User: The target is SKP1-like protein 13, from green plants.

Target sequence: MSKMVMLLSSDGESFQVEEAVAVQSQTIAHMIEDDCVANGVPIANVTGVILSKVIEYCKKHVVSDSPTEESKDELKKWDAEFMKALEQSSTLFDVMLAANYLNIKDLLDLGCQTVADMITGKKPDEIRALLGIENDFTPEEEEEIRKENQWAFE

Starting binder sequence: DDDDDDDDEEEEEEEEKEIKYKKVYKKIYERLFEKIIEKLLKLFDKAQKENGIKSTKAASVNFLYLLTKKIRRAIKNLIEQQ

The predicted pose of the binder on its target:
Amino acid sequence: MSKMVMLLSSDGESFQVEEAVAVQSQTIAHMIEDDCVANGVPIANVTGVILSKVIEYCKKHVVSDSPTEESKDELKKWDAEFMKALEQSSTLFDVMLAANYLNIKDLLDLGCQTVADMITGKKPDEIRALLGIENDFTPEEEEEIRKENQWAFE
Amino acid sequence: DDDDDDDDEEEEEEEEKEIKYKKVYKKIYERLFEKIIEKLLKLFDKAQKENGIKSTKAASVNFLYLLTKKIRRAIKNLIEQQ
């Protein structure tokens, strides 16, 4: 099975991908169903750099035969490394916006969960430092919080 | 006479302290949740402009709903872990 679809990024890059990869996007799947793909599928809102990362995810997540528990664990590890690479290249938000535009539910959910995980297990001051958020408690509120914390450790 | 206090009084006082502690952390994290969402919206708006990614109003609402839901769940878990 080698039915291919050409995807055209907003900045003019083309990507030849298998239809099984492309239909993970509900948006692209509908265009294929409507027989609108003779000259490629234009992706108006996604640059080639970001589209290549989306395609990489979709290629890894093509449905395969019966997955084992080991292969499911390896895919979870791959997803974590994929997300870590997006964080390091500062493209996580761009990939999430692209996943939302292209209606790739699993990729969008993974990205949103990755953002949520950034705050998991952190204390309020750590989260403020991570995100550059000012503490907006009044001095009276800060004093009450300080007293409650001292009391709790006696 | 305070030395004649039974375990019920000390246990009740300890429970009251724990309730106050959890209430303080809930207040802290709920205030922080609002700031997190505000900051993330700014970061996503910046990313969208810098990379030329355009989204419709409807797509933005769906994205914000999913993100807010995930962040709210994470905050709830942090509060419960206290």

Advisor: All structures and binding effects discussed here are computed predictions, and none is a measurement.

User: The binder's K35 rests against target I133 and D136. Explain briefly how K35A changes predicted binding.

Advisor: It erodes predicted binding, so the starting design remains the incumbent. Alanine only grazes target I133, and the backbone hydrogen bond from binder A59 to target N100 disappears. A methyl group is probably too short to cover I133 or reach the acidic D136.

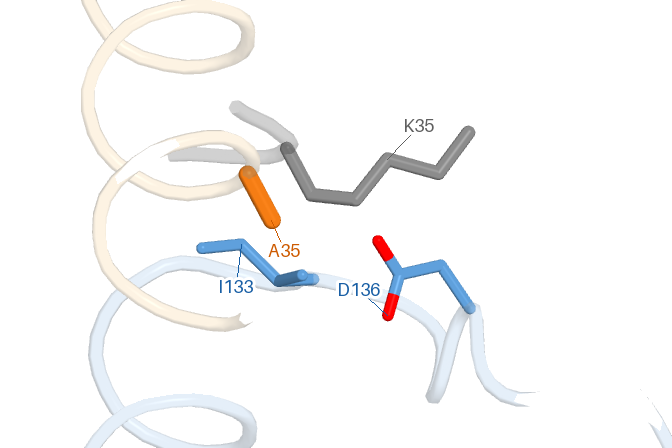
K35A beside target I133 and D136, with the old side chain gray, the new one orange and target residues blue. Only one of the repeated predictions is pictured each time, with dashes for its possible hydrogen bonds; the text follows the consensus of the predictions, so the two can differ.

User: Binder Y21 touches target A152, and I75 touches target I119. Binder R31 lies against target F137 and forms salt bridges with D136 and E141. Give a verdict on Y21R+R31M+I75Y: tighter, looser or the same?

Advisor: Far looser, by prediction, with no reliable pose. Methionine cannot form those salt bridges, which may contribute, but the three mutations cannot be judged separately. The incumbent stays.

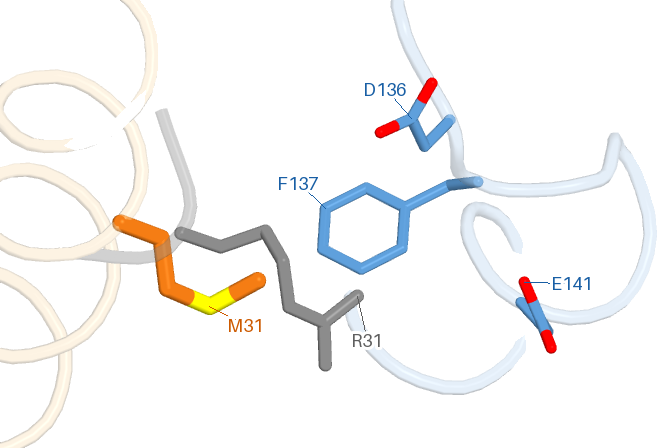
R31M with target D136, F137 and E141.

User: Binder V24 contacts target I145 and E148, while binder L78 contacts target G121. What is the expected effect of V24N+L78V?

Advisor: Negative, and the variant is dropped. Its placement on the target is uncertain. A polar amide may suit I145 poorly, or the shorter valine may fall short of G121.

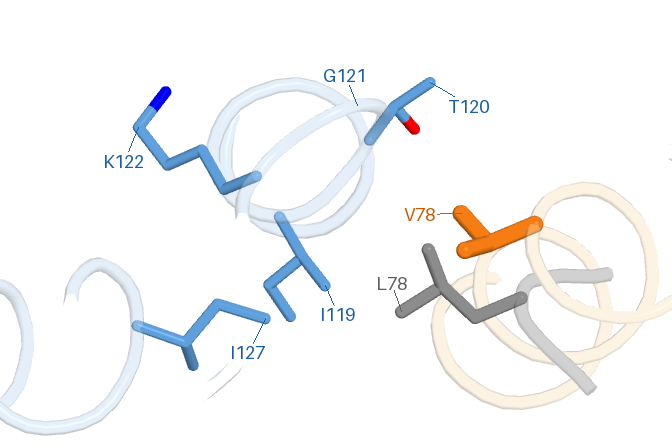
L78V near target I119, G121 and K122.

User: Binder E16 brushes target W151, and binder Y21 sits against target A152. Does E16A+Y21L reduce binding?

Advisor: No, predicted binding holds about level, and the incumbent is unchanged. A16 makes no lasting contact, and L21 only skims target N149 and W151. Neither the glutamate nor the aromatic ring seems essential.

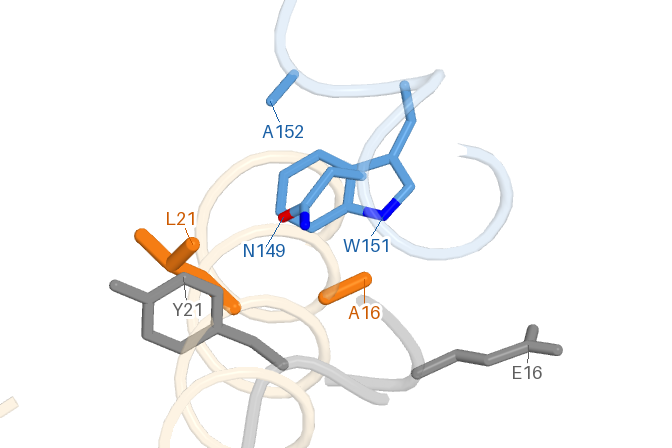
E16A+Y21L with target N149, W151 and A152.

User: In the binder's second helix, I71 nestles against target V115 and A116. Could I71W give a tighter hold?

Advisor: No, the predicted hold is much looser, and no dependable complex emerges. The bulky indole probably cannot fit where isoleucine meets the target helix. The binder keeps I71.

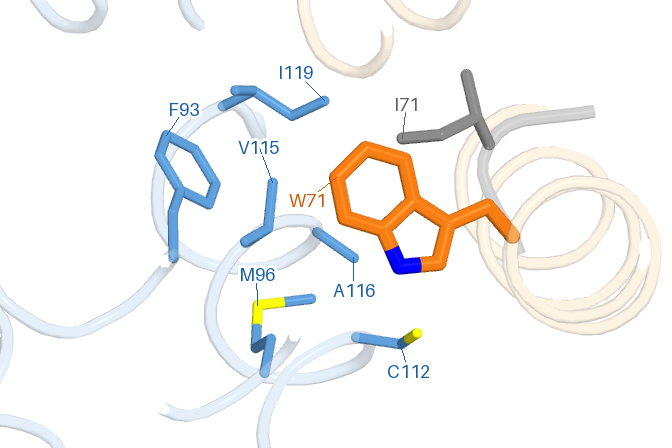
I71W among target M96, C112, V115, A116 and I119.

User: Binder Y29 leans on target P124 and hydrogen-bonds to the backbone of K122. How does Y29L change modelled binding?

Advisor: It erodes modelled binding and leaves the pose in doubt, so Y29 stays. Leucine has neither a hydroxyl for the backbone bond nor a flat ring to lay against proline, and either loss could matter.

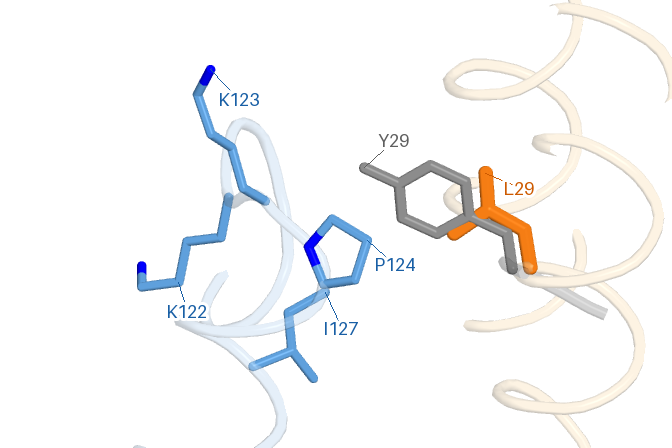
Y29L laid onto the earlier design's pose, with target K122, K123, P124 and I127.

User: Back to binder Y21, which touches target A152. What is the verdict on Y21I?

Advisor: Tighter in the prediction, making this variant the incumbent. Isoleucine still contacts A152, so the contacts alone do not explain the gain. Its compact, branched shape may fit better, though the similar leucine brought no gain alongside E16A.

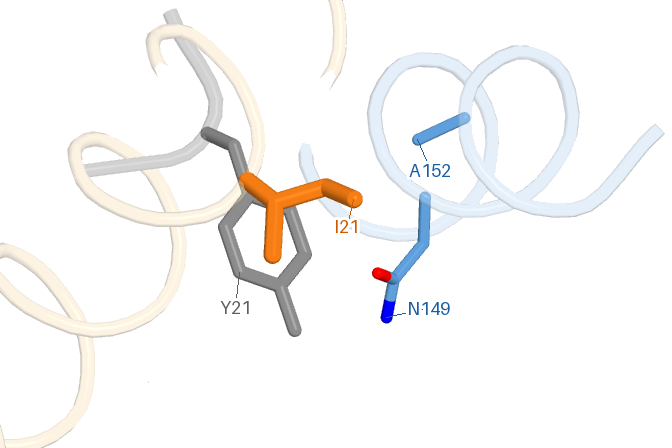
Y21I beside target N149 and A152.

User: In this incumbent, A59 of the second helix only just reaches target N100. What is the predicted effect of A59T?

Advisor: Positive, and T59 is carried forward. Threonine lightly touches target L97 and N100. Binder S60 gains a hydrogen bond to target N100, and binder E16 settles on target W151, while binder V24 and I28 lose target E148 and I145, respectively. The benefit may come from a subtle repositioning more than from threonine's own contacts.

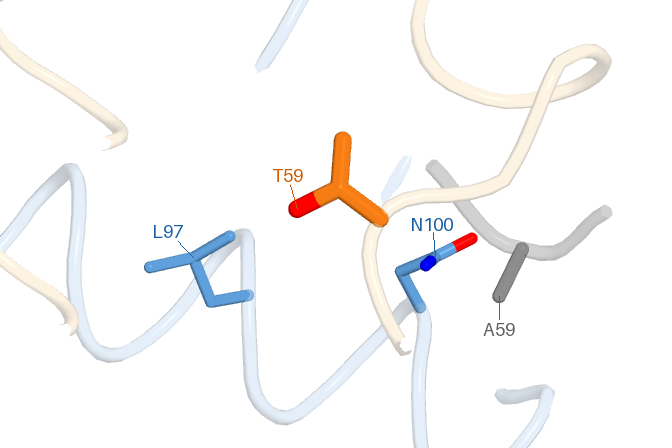
A59T with target L97 and N100, the old binder laid onto the new pose.

User: Binder K17 lies on target W151 and A152, loop residue K54 has no stable partner, and T59 grazes target L97 and N100. Does K17A+K54H+T59Q reduce binding?

Advisor: No, computed binding is about the same, so none of these is adopted. A17 retains target W151, H54 brushes target N45, and Q59 makes hydrogen bonds involving backbone atoms with target N100 and Y101. Binder E16, L32 and K39 lose contacts with target W151, I133 and L131, respectively, so gains and losses may cancel.

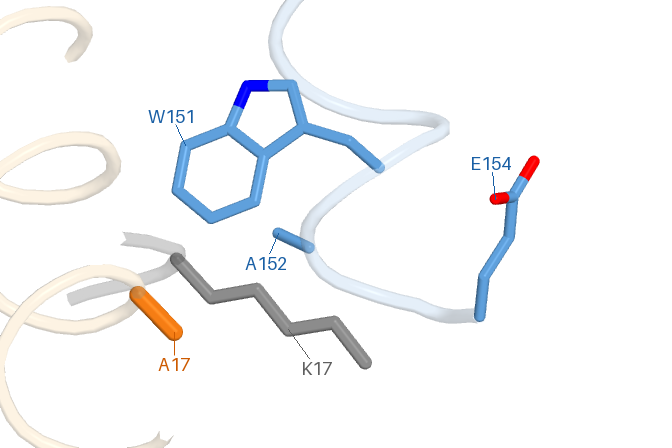
K17A near target W151, A152 and E154.

User: Binder K39 runs along target L131 and I133. Could K39M tighten the hold?

Advisor: No, a far looser hold is predicted, without a trustworthy pose, and K39 stays. The old contacts do not explain this, since methionine could suit those hydrophobic partners. Lysine may work because its carbon chain covers them while its charged tip stays in water.

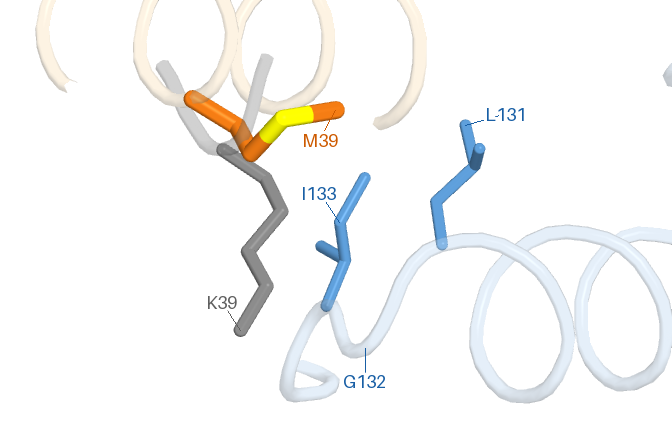
K39M with target L131, G132 and I133.

User: Binder I21 now contacts target A152 and F153, and binder L66 contacts target L108 and C112. Explain what I21E+L66F does to predicted binding.

Advisor: It erodes predicted binding severely, and the incumbent stands. E21 merely skims target N149, F66 keeps target L108 but not C112, and binder F44 loses target F93. A charge on a hydrophobic patch and an oversized ring are both plausible causes.

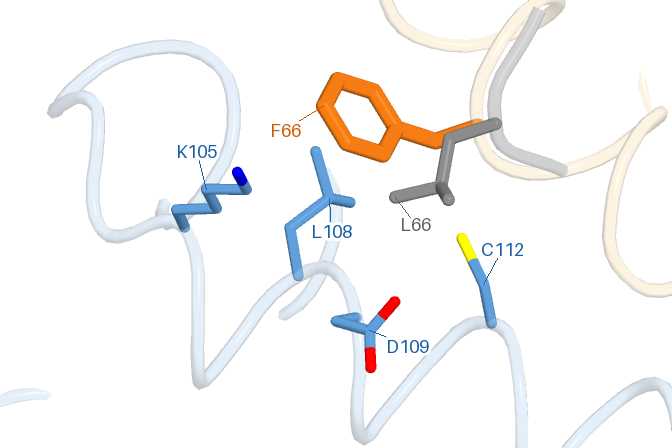
L66F beside target K105, L108, D109 and C112.

User: Binder K20 touches target W151, and I53, in the binder's loop, touches target N45. Is K20T+I53M tighter, looser or the same?

Advisor: Tighter, as modelled, and both mutations join the incumbent. T20 contacts target N149, W151 and A152, while M53 reaches target L97 as well as N45. Binder K27 picks up target I145, although binder S60 loses its bond to target N100. Broader packing probably helps, but either mutation could be responsible.

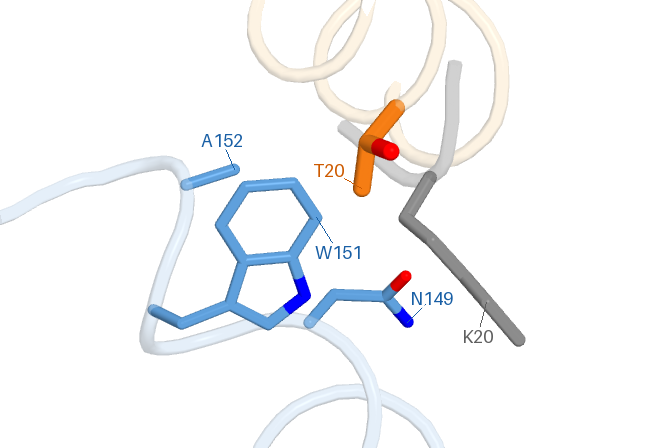
K20T against target N149, W151 and A152.

User: Binder K35 covers target I133 and now forms a salt bridge with D136. What is the computed effect of K35R?

Advisor: Neutral, so the incumbent keeps lysine. Arginine reproduces both the packing and the salt bridge. Given the alanine result, this position seems to favor a long, positive side chain of either kind.

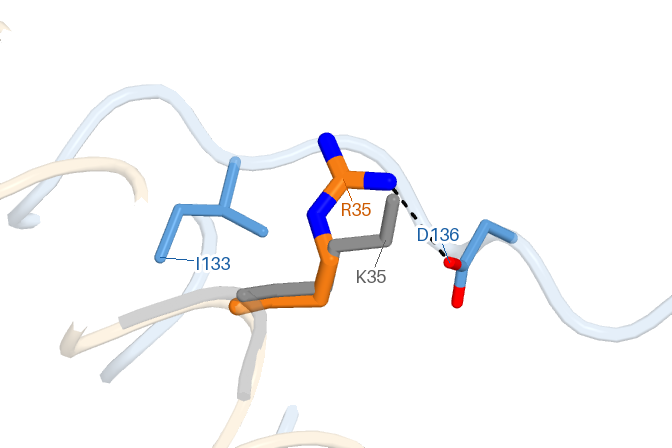
K35R with target I133 and D136.

User: Binder A47 makes only faint contact with target D94 and L97. Does A47L reduce binding?

Advisor: No, expected binding holds roughly steady, and A47 stays. Leucine fits against target F93 and L97, but binder N51 loses its hydrogen bond to target D94, and binder L40 loses target V115. Other contacts shift too, suggesting that the extra bulk trades one set of interactions for another.

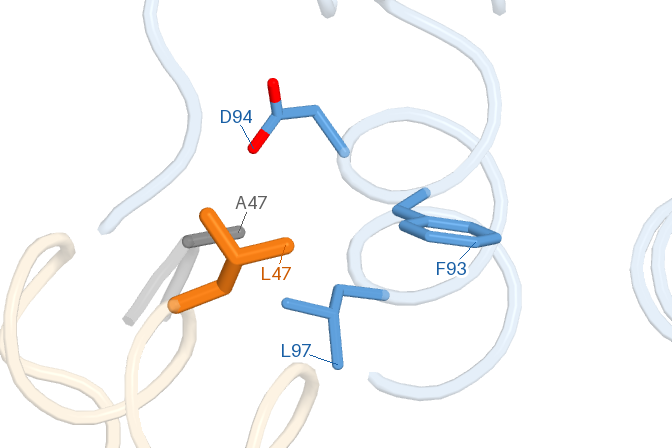
A47L near target F93, D94 and L97.

User: Binder K35 pairs with target D136 and covers I133, and binder T59 rests on target N100. Binder F63 contacts target M96, N100, L108 and C112. Could K35R+T59Q+F63L give a tighter hold?

Advisor: Yes, a tighter hold is predicted, and all three enter the incumbent. R35 keeps lysine's contacts, Q59 hydrogen-bonds through its backbone to target N100 and lies against Y101, and L63 touches its surroundings only lightly. Binder K54 and N62 gain hydrogen bonds to target N45 and N100, respectively.

The smaller leucine may let the helix settle into these bonds. That is tentative: K35R was neutral alone and T59Q was part of a neutral trio, but no variant isolates F63L.

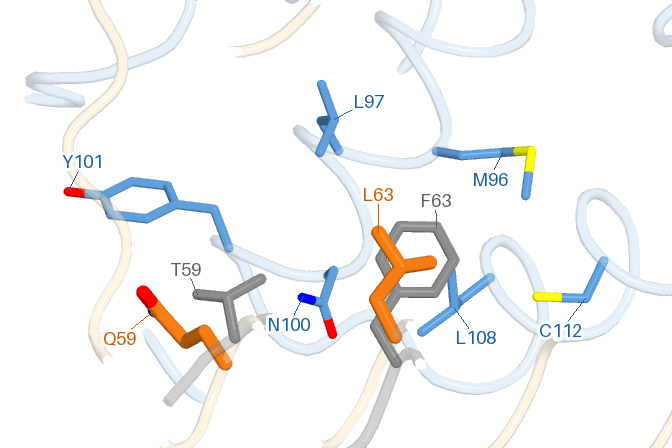
T59Q+F63L among target M96, N100, Y101, L108 and C112.

User: Binder K27 touches target I145, and binder I36 sits against target I127 and L131. How does K27I+I36N change predicted binding?

Advisor: It erodes predicted binding sharply and yields no convincing pose, so both are discarded. Asparagine would put a polar group against two hydrophobic residues, a likely cost, though K27I may share the blame.

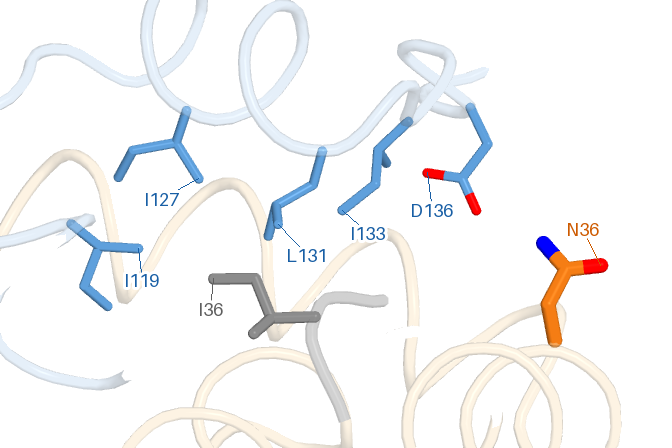
I36N laid onto the earlier design's pose, with target I127, L131 and I133.

User: Which design is best overall, and what does this target want from a binder?

Advisor: The best is the last incumbent, which differs from the start by K20T+Y21I+K35R+I53M+A59Q+F63L. Its predicted binding is far better than the start's, and its interface is modelled with confidence.

Final sequence: DDDDDDDDEEEEEEEEKEITIKKVYKKIYERLFERIIEKLLKLFDKAQKENGMKSTKAQSVNLLYLLTKKIRRAIKNLIEQQ

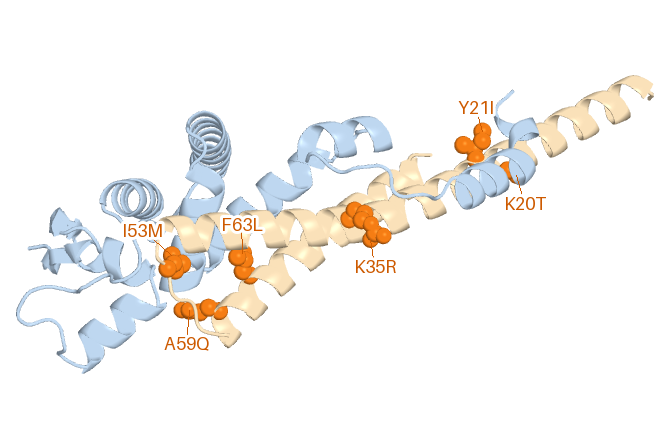
The whole final complex, with the target pale blue, the binder pale orange and side chains that differ from the start as orange spheres.

The predictions favor two helices with well-fitted hydrophobic side chains. In the first, binder I21 meets target A152 and F153, with T20 alongside on W151. Binder L32 and I36 cover target I127, and binder F44 covers target F93, M96 and L97. In the second, binder L66, L67, I71 and I75 follow the target helix from L108 to I119, while the loop's M53 reaches target L97.

Around this core, the predictions favor tyrosine at binder 29 for target K122 and P124, lysine or arginine at 35 for target D136, and lysine at 39 over target L131 and I133. The best model also has salt bridges from binder R31 to target D136 and E141 and from binder K70 to target D109, plus hydrogen bonds from binder Q59 and N62 to target N100.

They argue against tryptophan at binder 71, leucine at 29, alanine at 35 and methionine at 39. With less certainty, because these came in combinations, they also disfavor charge at 21, asparagine at 24 or 36, loss of R31, a shorter side chain at 78 and aromatic rings at 66 or 75.